User: The target is a putative glycosyl transferase from Gammaproteobacteria: MAQDMTNLMRLAKNMQKHENAHFLFVGQGDEVELIKQLASEWNLSNFSYLPSINQVEFKRLLSEIDIGLFSLAANHISHNFPGKLLGYMVQSIPILGSVNAGNDLMDIVNANSAGFIHENGQDEQLLASAERLLLDENLRLSIGKSAYKLLIDQFSVQSAAQTIENRLEASGAFN
The starting binder is a nanobody: EVQLVESGGGLVQAGGSLRLSCVASGIITDQTQMAWYRQPPGNERDWVATISARKILYADSVKGRFTVSRDNAKNTLYLQMNSLEPEDTATYYCWDFWPDIWGQGTLVTVSS

Backbone model:
Amino acid sequence: MAQDMTNLMRLAKNMQKHENAHFLFVGQGDEVELIKQLASEWNLSNFSYLPSINQVEFKRLLSEIDIGLFSLAANHISHNFPGKLLGYMVQSIPILGSVNAGNDLMDIVNANSAGFIHENGQDEQLLASAERLLLDENLRLSIGKSAYKLLIDQFSVQSAAQTIENRLEASGAFN
Amino acid sequence: EVQLVESGGGLVQAGGSLRLSCVASGIITDQTQMAWYRQPPGNERDWVATISARKILYADSVKGRFTVSRDNAKNTLYLQMNSLEPEDTATYYCWDFWPDIWGQGTLVTVSS
């Protein structure tokens, strides 16, 4: 799934004035060279990049994250939340991100108060939301609880079981 | 053109300490992001620690025992390893975010 890391790198640039804000990017992918180029070009000081990390250490690292970031460049969301978002939700981490216009994820997350999702390119709105979350711990906790509740309501054992049964019936019943 | 050279590896008994050095041919500043990774024999390379302008991050397996530091005047990144355990046995690699290069590695063997 392609992510538009440029939106998040612009956010990091605009957040440099906040000494208590640190951006952590984890993983490998097609946009790693862009991340390196922008970090160097903009002399980012609020940024760390981990090219690889094992699952145990990643899970531990997530427990220290205050705000879960994401950005999607395309309309790849069909009917499931990206795994990254599920990771944030299970840890009660508020979601902050950007997607293309018309992406259902924006409506679902915003309507359930599970985070702030803006349209790609709305840098001022994204920054304002990031600053709200940075400066208001009670808001972060409240939104994180709502993100966990959204997970439970839409991805609970009962809901997951029904989804699995439907997929098994559709894919395997007649083959 | 830019090179990283690790040194300080060797054989050490469990419970002991060792200090690794990584000398960069380029200039290290407070803005430089560098990291230590390790590759245990027969396994994949694992993250150990990362140092950046404002933050130092450690893998949980080494937190409290290992300390990363740097000396910009000497273009050197350090890894102080205390309370070493046999599972710390690995080749330790230095990594520099820009220009995205790895050193050749230095072997640390911790005997029981």
């Amino acid at each position: 799934m392609a992510q538009d890391m440029t939106n998040l790198m612009r956010l990091a640039k605009n957040m440099q004035k906040h000494e208590n804000a640190h951006f952590l990017f984890v993983g490998q992918g097609d946009e790693v060279e862009l991340i390196k180029q922008l970090a160097s070009e903009w002399n980012l000081s609020n940024f760390s990049y981990l090219p690889s990390i094992n699952q145990v250490e990643f899970k531990r690292l997530l427990s220290e994250i205050d705000i879960g970031l994401f950005s999607l460049a395309a309309n790849h969301i069909s009917h499931n939340f990206p795994g990254k978002l599920l990771g944030y939700m299970v840890q009660s981490i508020p979601i902050l991100g950007s997607v293309n216009a018309g992406n259902d994820l924006m409506d679902i997350v915003n309507a359930n108060s599970a985070g702030f999702i803006h349209e790609n390119g709305q840098d001022e709105q994204l920054l304002a939301s990031a600053e709200r979350l940075l400066l208001d711990e009670n808001l972060r906790l409240s939104i994180g609880k709502s993100a966990y509740k959204l997970l439970i309501d839409q991805f609970s054992v009962q809901s997951a079981a029904q989804t699995i049964e439907n997929r098994l019936e559709a894919s395997g019943a007649f083959n | 053109e830019v090179q990283l050279v690790e040194s300080g590896g060797g054989l050490v008994q469990a419970g002991g300490s060792l200090r690794l050095s990584c000398v960069a041919s380029g200039i290290i500043t407070d803005q430089t992001q560098m990291a230590w990774y390790r590759q245990p024999p027969g396994n994949e390379r694992d993250w150990v620690a990362t140092i950046s302008a404002r933050k130092i991050l450690y893998a949980d397996s080494v937190k409290g025992r290992f300390t990363v530091s740097r000396d910009n005047a000497k273009n050197t990144l350090y890894l102080q390893m205390n309370s070493l355990e046999p599972e710390d046995t690995a080749t330790y690699y230095c990594w520099d975010f820009w220009p995205d290069i790895w050193g050749q590695g230095t072997l640390v063997t911790v005997s029981s």
How does it sit on the target?

Advisor: The model cannot place it with confidence. All structures and binding outcomes here are computed, not measured. Numbering runs sequentially along each chain rather than following an antibody scheme.

User: What do the binder mutations T50->E, R54->S, W95->F and F97->Y do?

Advisor: This design is predicted to bind worse than the start. CDR2 becomes more negative and two CDR3 rings change, but without a reliable pose, contacts cannot explain the result.

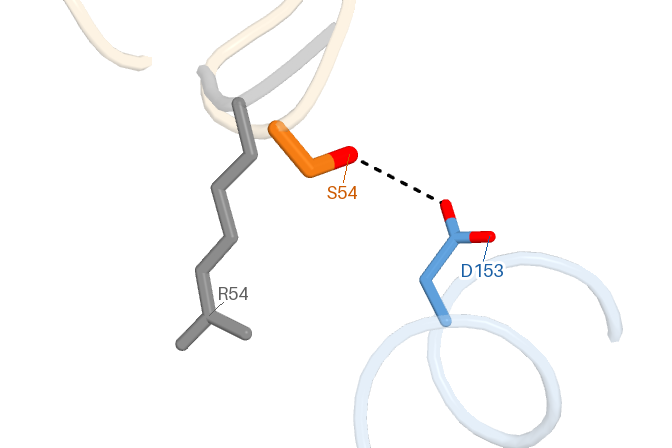
R54->S near target D153, with the old binder overlaid on the new pose, the old side chain gray, the new one orange and target residues blue. Only one of the repeated predictions is pictured each time, with dashes for its possible hydrogen bonds; the text goes by what most predictions agree on, which may be fewer bonds.

User: What about Q31->Y?

Advisor: The calculation disfavors it. An aromatic ring replaces an amide in CDR1, and the placement stays uncertain.

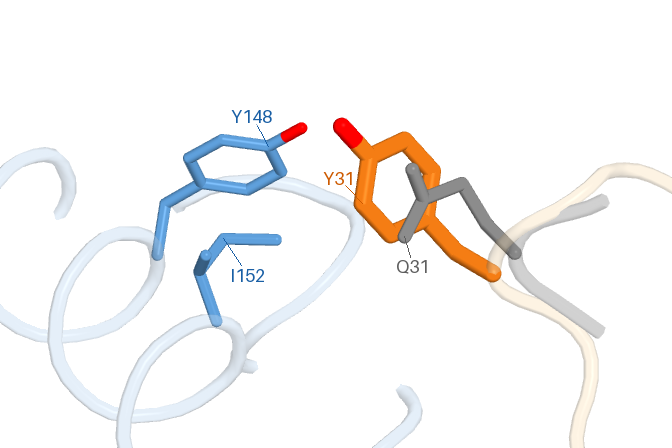
Overlay of Q31->Y with target Y148 and I152.

User: And Q33->V, S52->Y, R54->Q and F97->V?

Advisor: The modelled interaction gets weaker than the start's. All three binding loops change, losing a charge and trading polar groups and rings, with no dependable contacts to interpret.

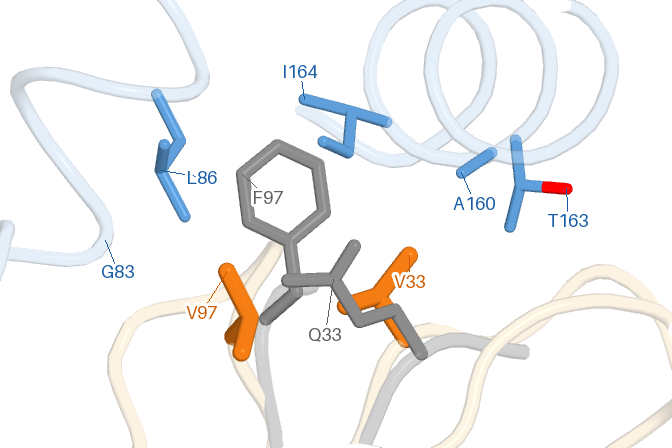
Overlay of F97->V and Q33->V with target G83, L86 and I164.

User: How do Q31->I, S52->N, A59->S and D100->L fare?

Advisor: By the model, binding is less likely. CDR1 and CDR3 become greasier, yet no definite site emerges.

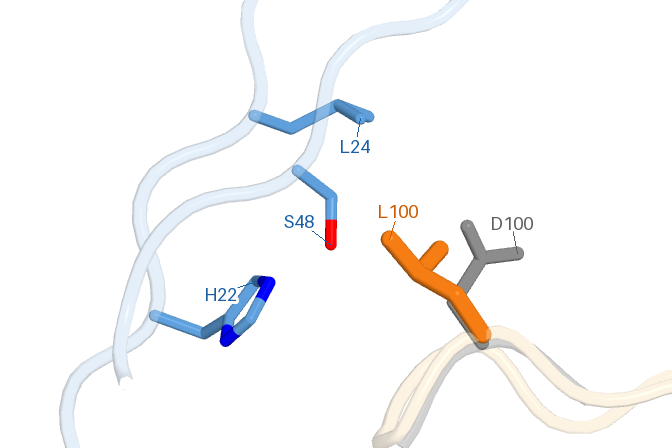
Overlay of D100->L with target H22, L24 and S48.

User: What follows from T50->V, R54->H, F97->Q and D100->E?

Advisor: Predicted binding is worse. CDR2 gives up an arginine and CDR3 a phenyl ring, while the pose remains unresolved.

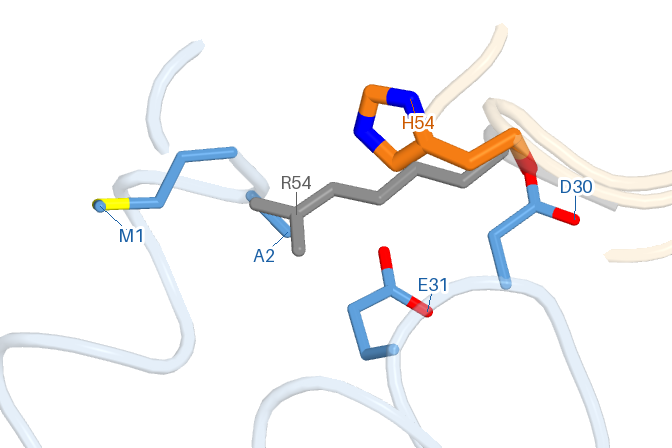
Overlay of R54->H with target D30 and E31.

User: And T50->Y alone?

Advisor: It is disfavored by the calculation. This CDR2 position keeps a hydroxyl on a much bigger side chain, without finding a clear partner.

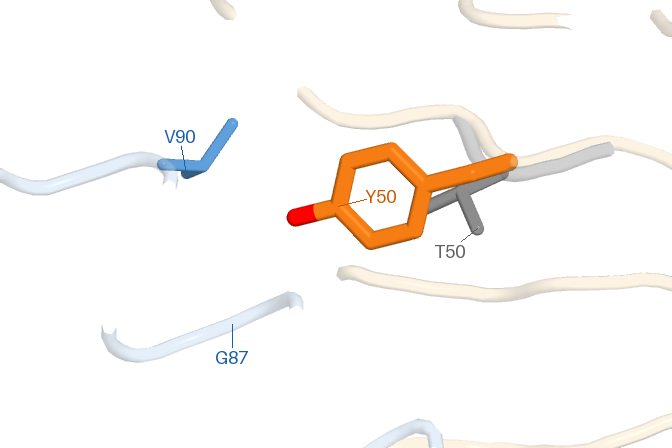
Overlay of T50->Y with target G87 and V90.

User: What does S52->N do by itself?

Advisor: It weakens the modelled interaction. A small CDR2 hydroxyl becomes a longer amide, and neither version docks convincingly.

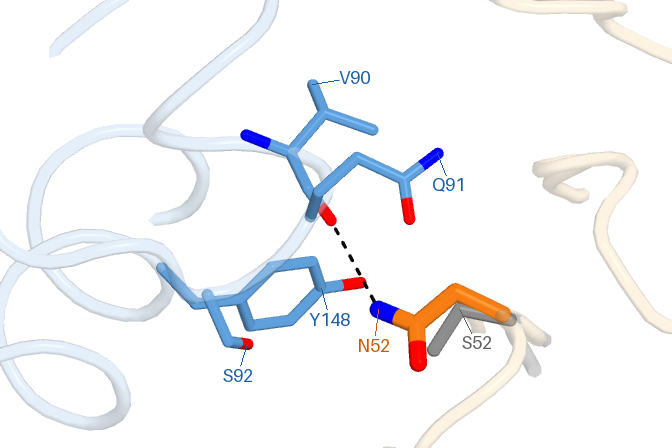
Overlay of S52->N with target V90, Q91 and Y148.

User: How about Q31->R, S52->T, R54->T and F97->D?

Advisor: The model rates this design less likely to bind. Charge shifts across the loops, but the orientation is too uncertain to show which mutation matters.

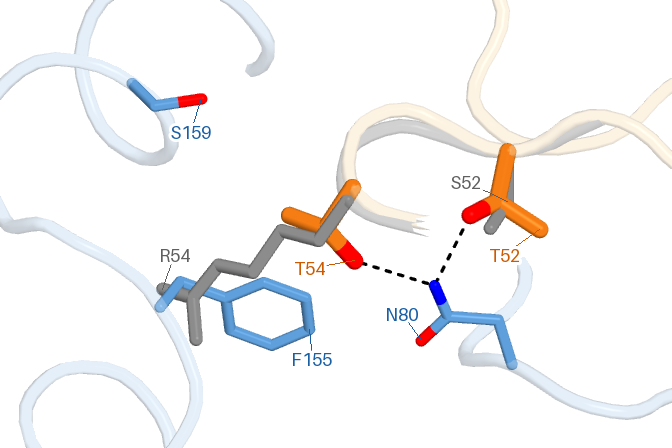
Overlay of R54->T and S52->T with target N80, F155 and S159.

User: And Q31->L?

Advisor: It is predicted to bind worse. Leucine removes this side chain's ability to hydrogen bond, though no trustworthy contact ties that to the outcome. The start remains the best design so far.

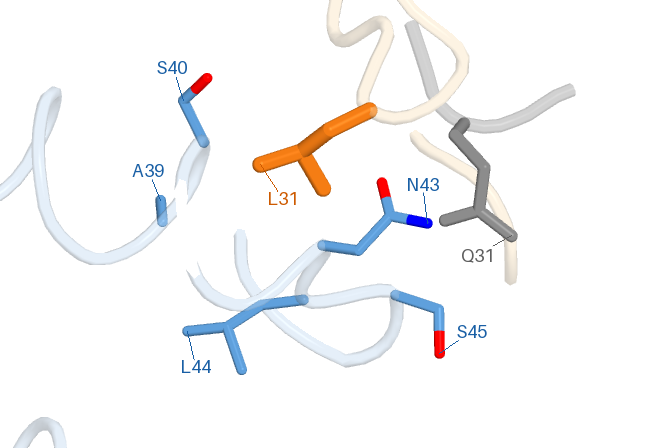
Q31->L with target N43, L44 and S45.

User: What happens with P99->S?

Advisor: The modelled interaction gets far stronger, and the mutation is carried forward. The nanobody now has a defined pose, although S99 in CDR3 only grazes target K36. Proline restricts the backbone and lacks an amide hydrogen, so replacing it plausibly lets the loop take a shape that brings its neighbors onto the target.

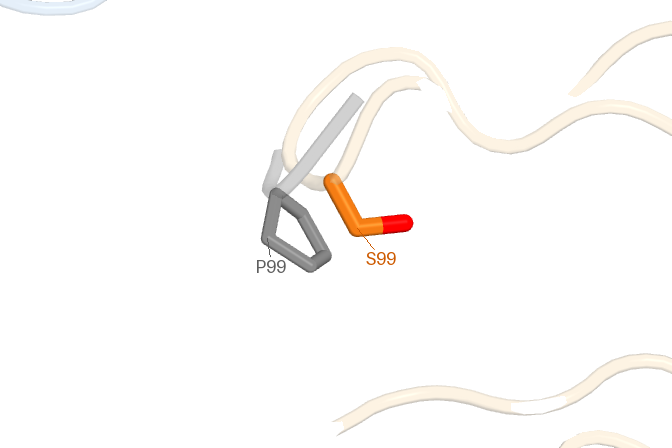
P99->S, with no target residue near enough to draw.

User: With that in place, what does W98->M do?

Advisor: The design is predicted to bind better and becomes the best design so far. In CDR3, W98 lies against target K36, A39 and F47 and makes a backbone hydrogen bond to K36. Methionine keeps only the bond and packing with K36.

Elsewhere, binder W95 gains packing against target Y49, and binder Y58 a backbone hydrogen bond to target R60, while binder Y37 loses its bond to the backbone of target S52. A slimmer, flexible side chain may let the wider interface settle more comfortably.

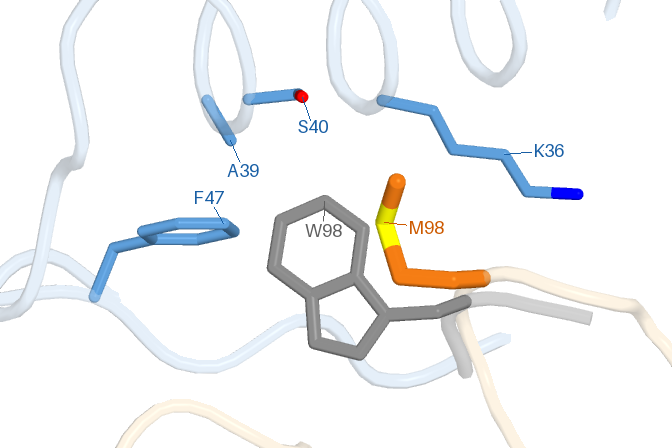
W98->M with target K36, A39 and F47.

User: What about adding A53->P, L57->I, Y58->S and D100->S?

Advisor: The calculation favors this combination, so all four are kept. In CDR3, D100 only skims target K36, whereas S100 hydrogen bonds to it. In CDR2, P53 rests on target S45 as alanine does, I57 adds target L50 to its light contacts with L24 and S48, and S58 loses the bond to target R60.

Binder Y37 regains its bond to target S52, and binder S61 now hydrogen bonds to target E57, though binder T50 leaves target L50. The new polar contacts may explain the gain, but no single mutation can take the credit.

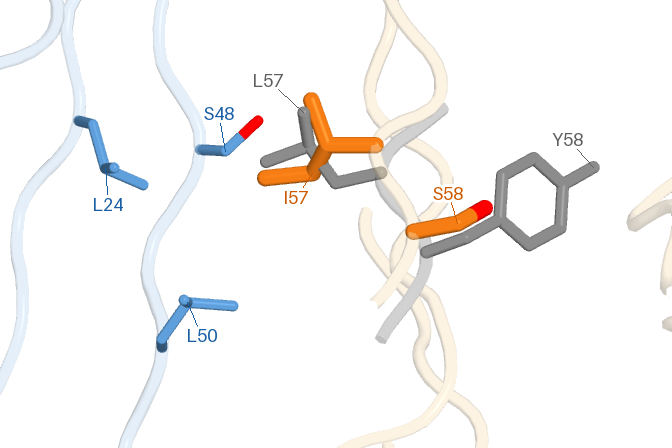
L57->I and Y58->S with target L24, S48 and L50.

User: How do Q31->L, K55->R, S58->Y and S100->D compare with that?

Advisor: Binding is far less likely, by the model, and none is kept. L31 cannot make glutamine's hydrogen bond to target N43 and merely brushes that loop. D100 loses the bond to target K36, despite its complementary charge. In CDR2, R55 keeps lysine's packing on target H22 and bonds to the backbone of E19, but gives up F174. Binder position 58 has no lasting contact either way. The lost hydrogen bonds are plausible causes, though not isolated here.

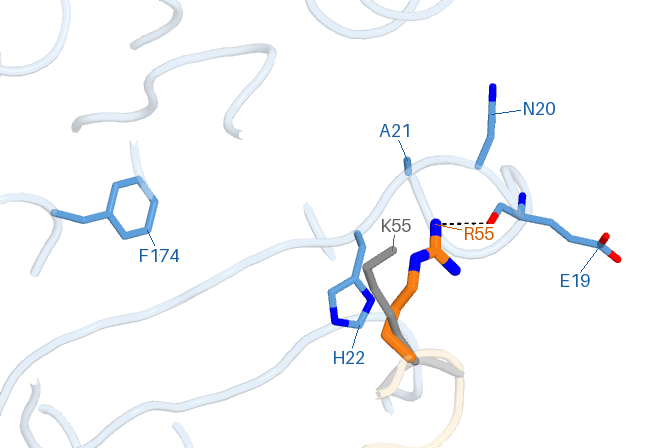
K55->R with target E19, H22 and F174.

User: And I57->H?

Advisor: It is predicted to bind far worse, so isoleucine stays. Histidine replaces light contacts with packing and a hydrogen bond at target S48. Binder T50 returns to target L50, while binder S61 loses a hydrogen bond to target E57. A polar ring may suit the surroundings of target L24 and L50 poorly, but the contacts do not clearly explain so large a drop.

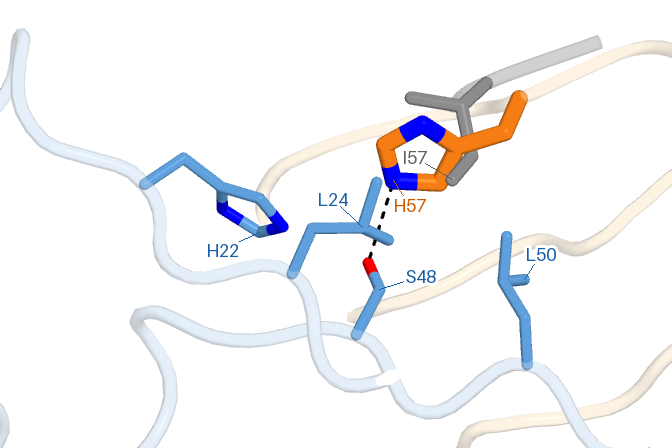
I57->H with target L24, S48 and L50.

User: What do S52->N, R54->S, A59->M and F97->W do?

Advisor: The modelled interaction gets much weaker, and the design is set aside. It no longer has a reliable pose. In the best design so far, binder S52 hydrogen bonds to target S48, and binder R54 to target S45 and the backbone of Q16. Binder A59 sits against target E57, and binder F97 against target K36, F47 and Y49. Shortening the arginine probably removes its bonds, while the three larger side chains may crowd their sites. Their separate effects are unknown.

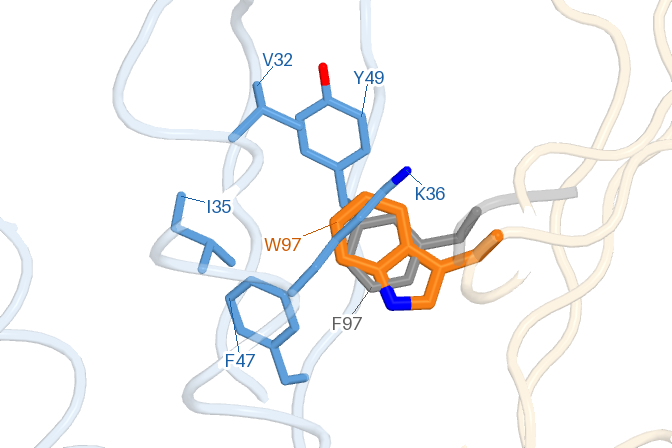
F97->W with target K36, F47 and Y49.

User: What about I57->L?

Advisor: Predicted binding is about the same, and I57 is retained. Leucine still grazes target L24 and S48 but no longer L50, suggesting that either branched hydrocarbon fits.

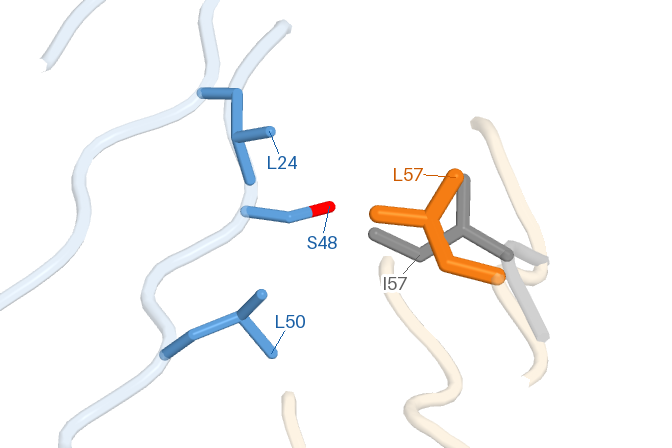
I57->L with target L24, S48 and L50.

User: And S100->Y?

Advisor: The calculation strongly disfavors it, so serine stays. Serine hydrogen bonds to target K36, whereas with tyrosine the nanobody cannot be placed reliably. The ring is probably too bulky beside that target helix.

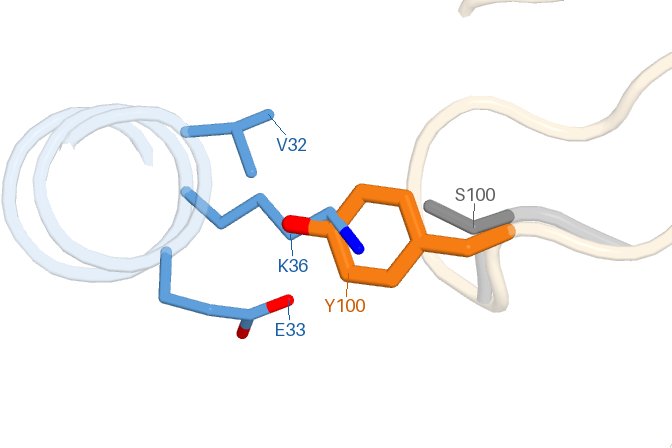
S100->Y laid onto the earlier pose, with target V32, E33 and K36.

User: What does S58->Y do alone?

Advisor: The modelled interaction is essentially unchanged, and S58 stays. Neither residue holds a steady target contact, although binder S52 gains a hydrogen bond to the backbone of target F47. Since reverting either 57 or 58 changes little, the earlier four-mutation gain more likely involves P53, S100 or both.

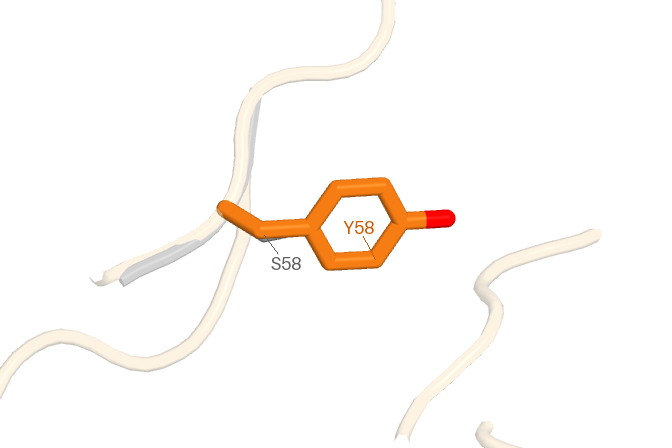
S58->Y, with no target residue near enough to draw.

User: Which design is best overall?

Advisor: The one carrying A53->P, L57->I, Y58->S, W98->M, P99->S and D100->S. It is predicted to bind far better than the start, with a confidently modelled interface.

Its sequence is: EVQLVESGGGLVQAGGSLRLSCVASGIITDQTQMAWYRQPPGNERDWVATISPRKIISADSVKGRFTVSRDNAKNTLYLQMNSLEPEDTATYYCWDFMSSIWGQGTLVTVSS

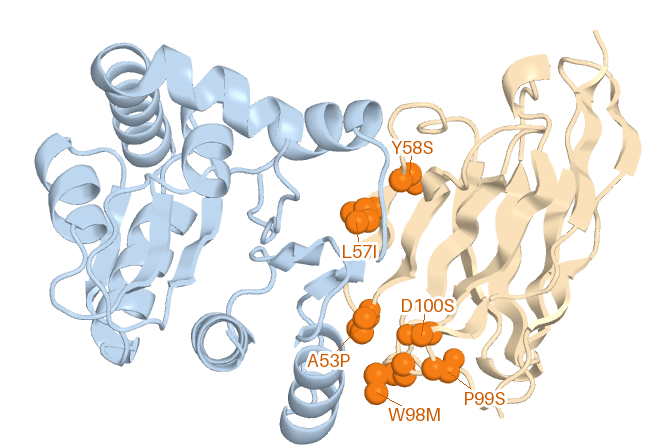
The whole final complex, with the target pale blue, the binder pale orange and side chains that differ from the start as orange spheres.

User: What does this target want from a binder?

Advisor: The predictions favor aromatic packing along the target's F47 to L50 strand and the loop after it, supplied by binder F97, W95 and framework W47 and Y37. Small or neutral polar side chains line the same strand: binder Q33 bonds to its backbone, and binder S52 to target S48.

Around that center, binder Q31 and the long R54 hydrogen bond to target N43 and S45, and binder K55 lies on target H22 and F174. The framework adds hydrogen bonds from D46 and S61 to target N54 and E57, and salt bridges from D60 and K63 to target R60 and E64.

Near target K36, the calculation favors flexible methionine at binder 98, a small hydrogen-bonding residue at 100 and, most clearly, serine over proline at 99. Position 57 suits leucine or isoleucine, while 58 accepts serine or tyrosine. The predictions argue against histidine at 57, tyrosine at 100, and combinations that strip hydrogen bonds from 31 and 100 or shorten 54 while enlarging 52, 59 and 97.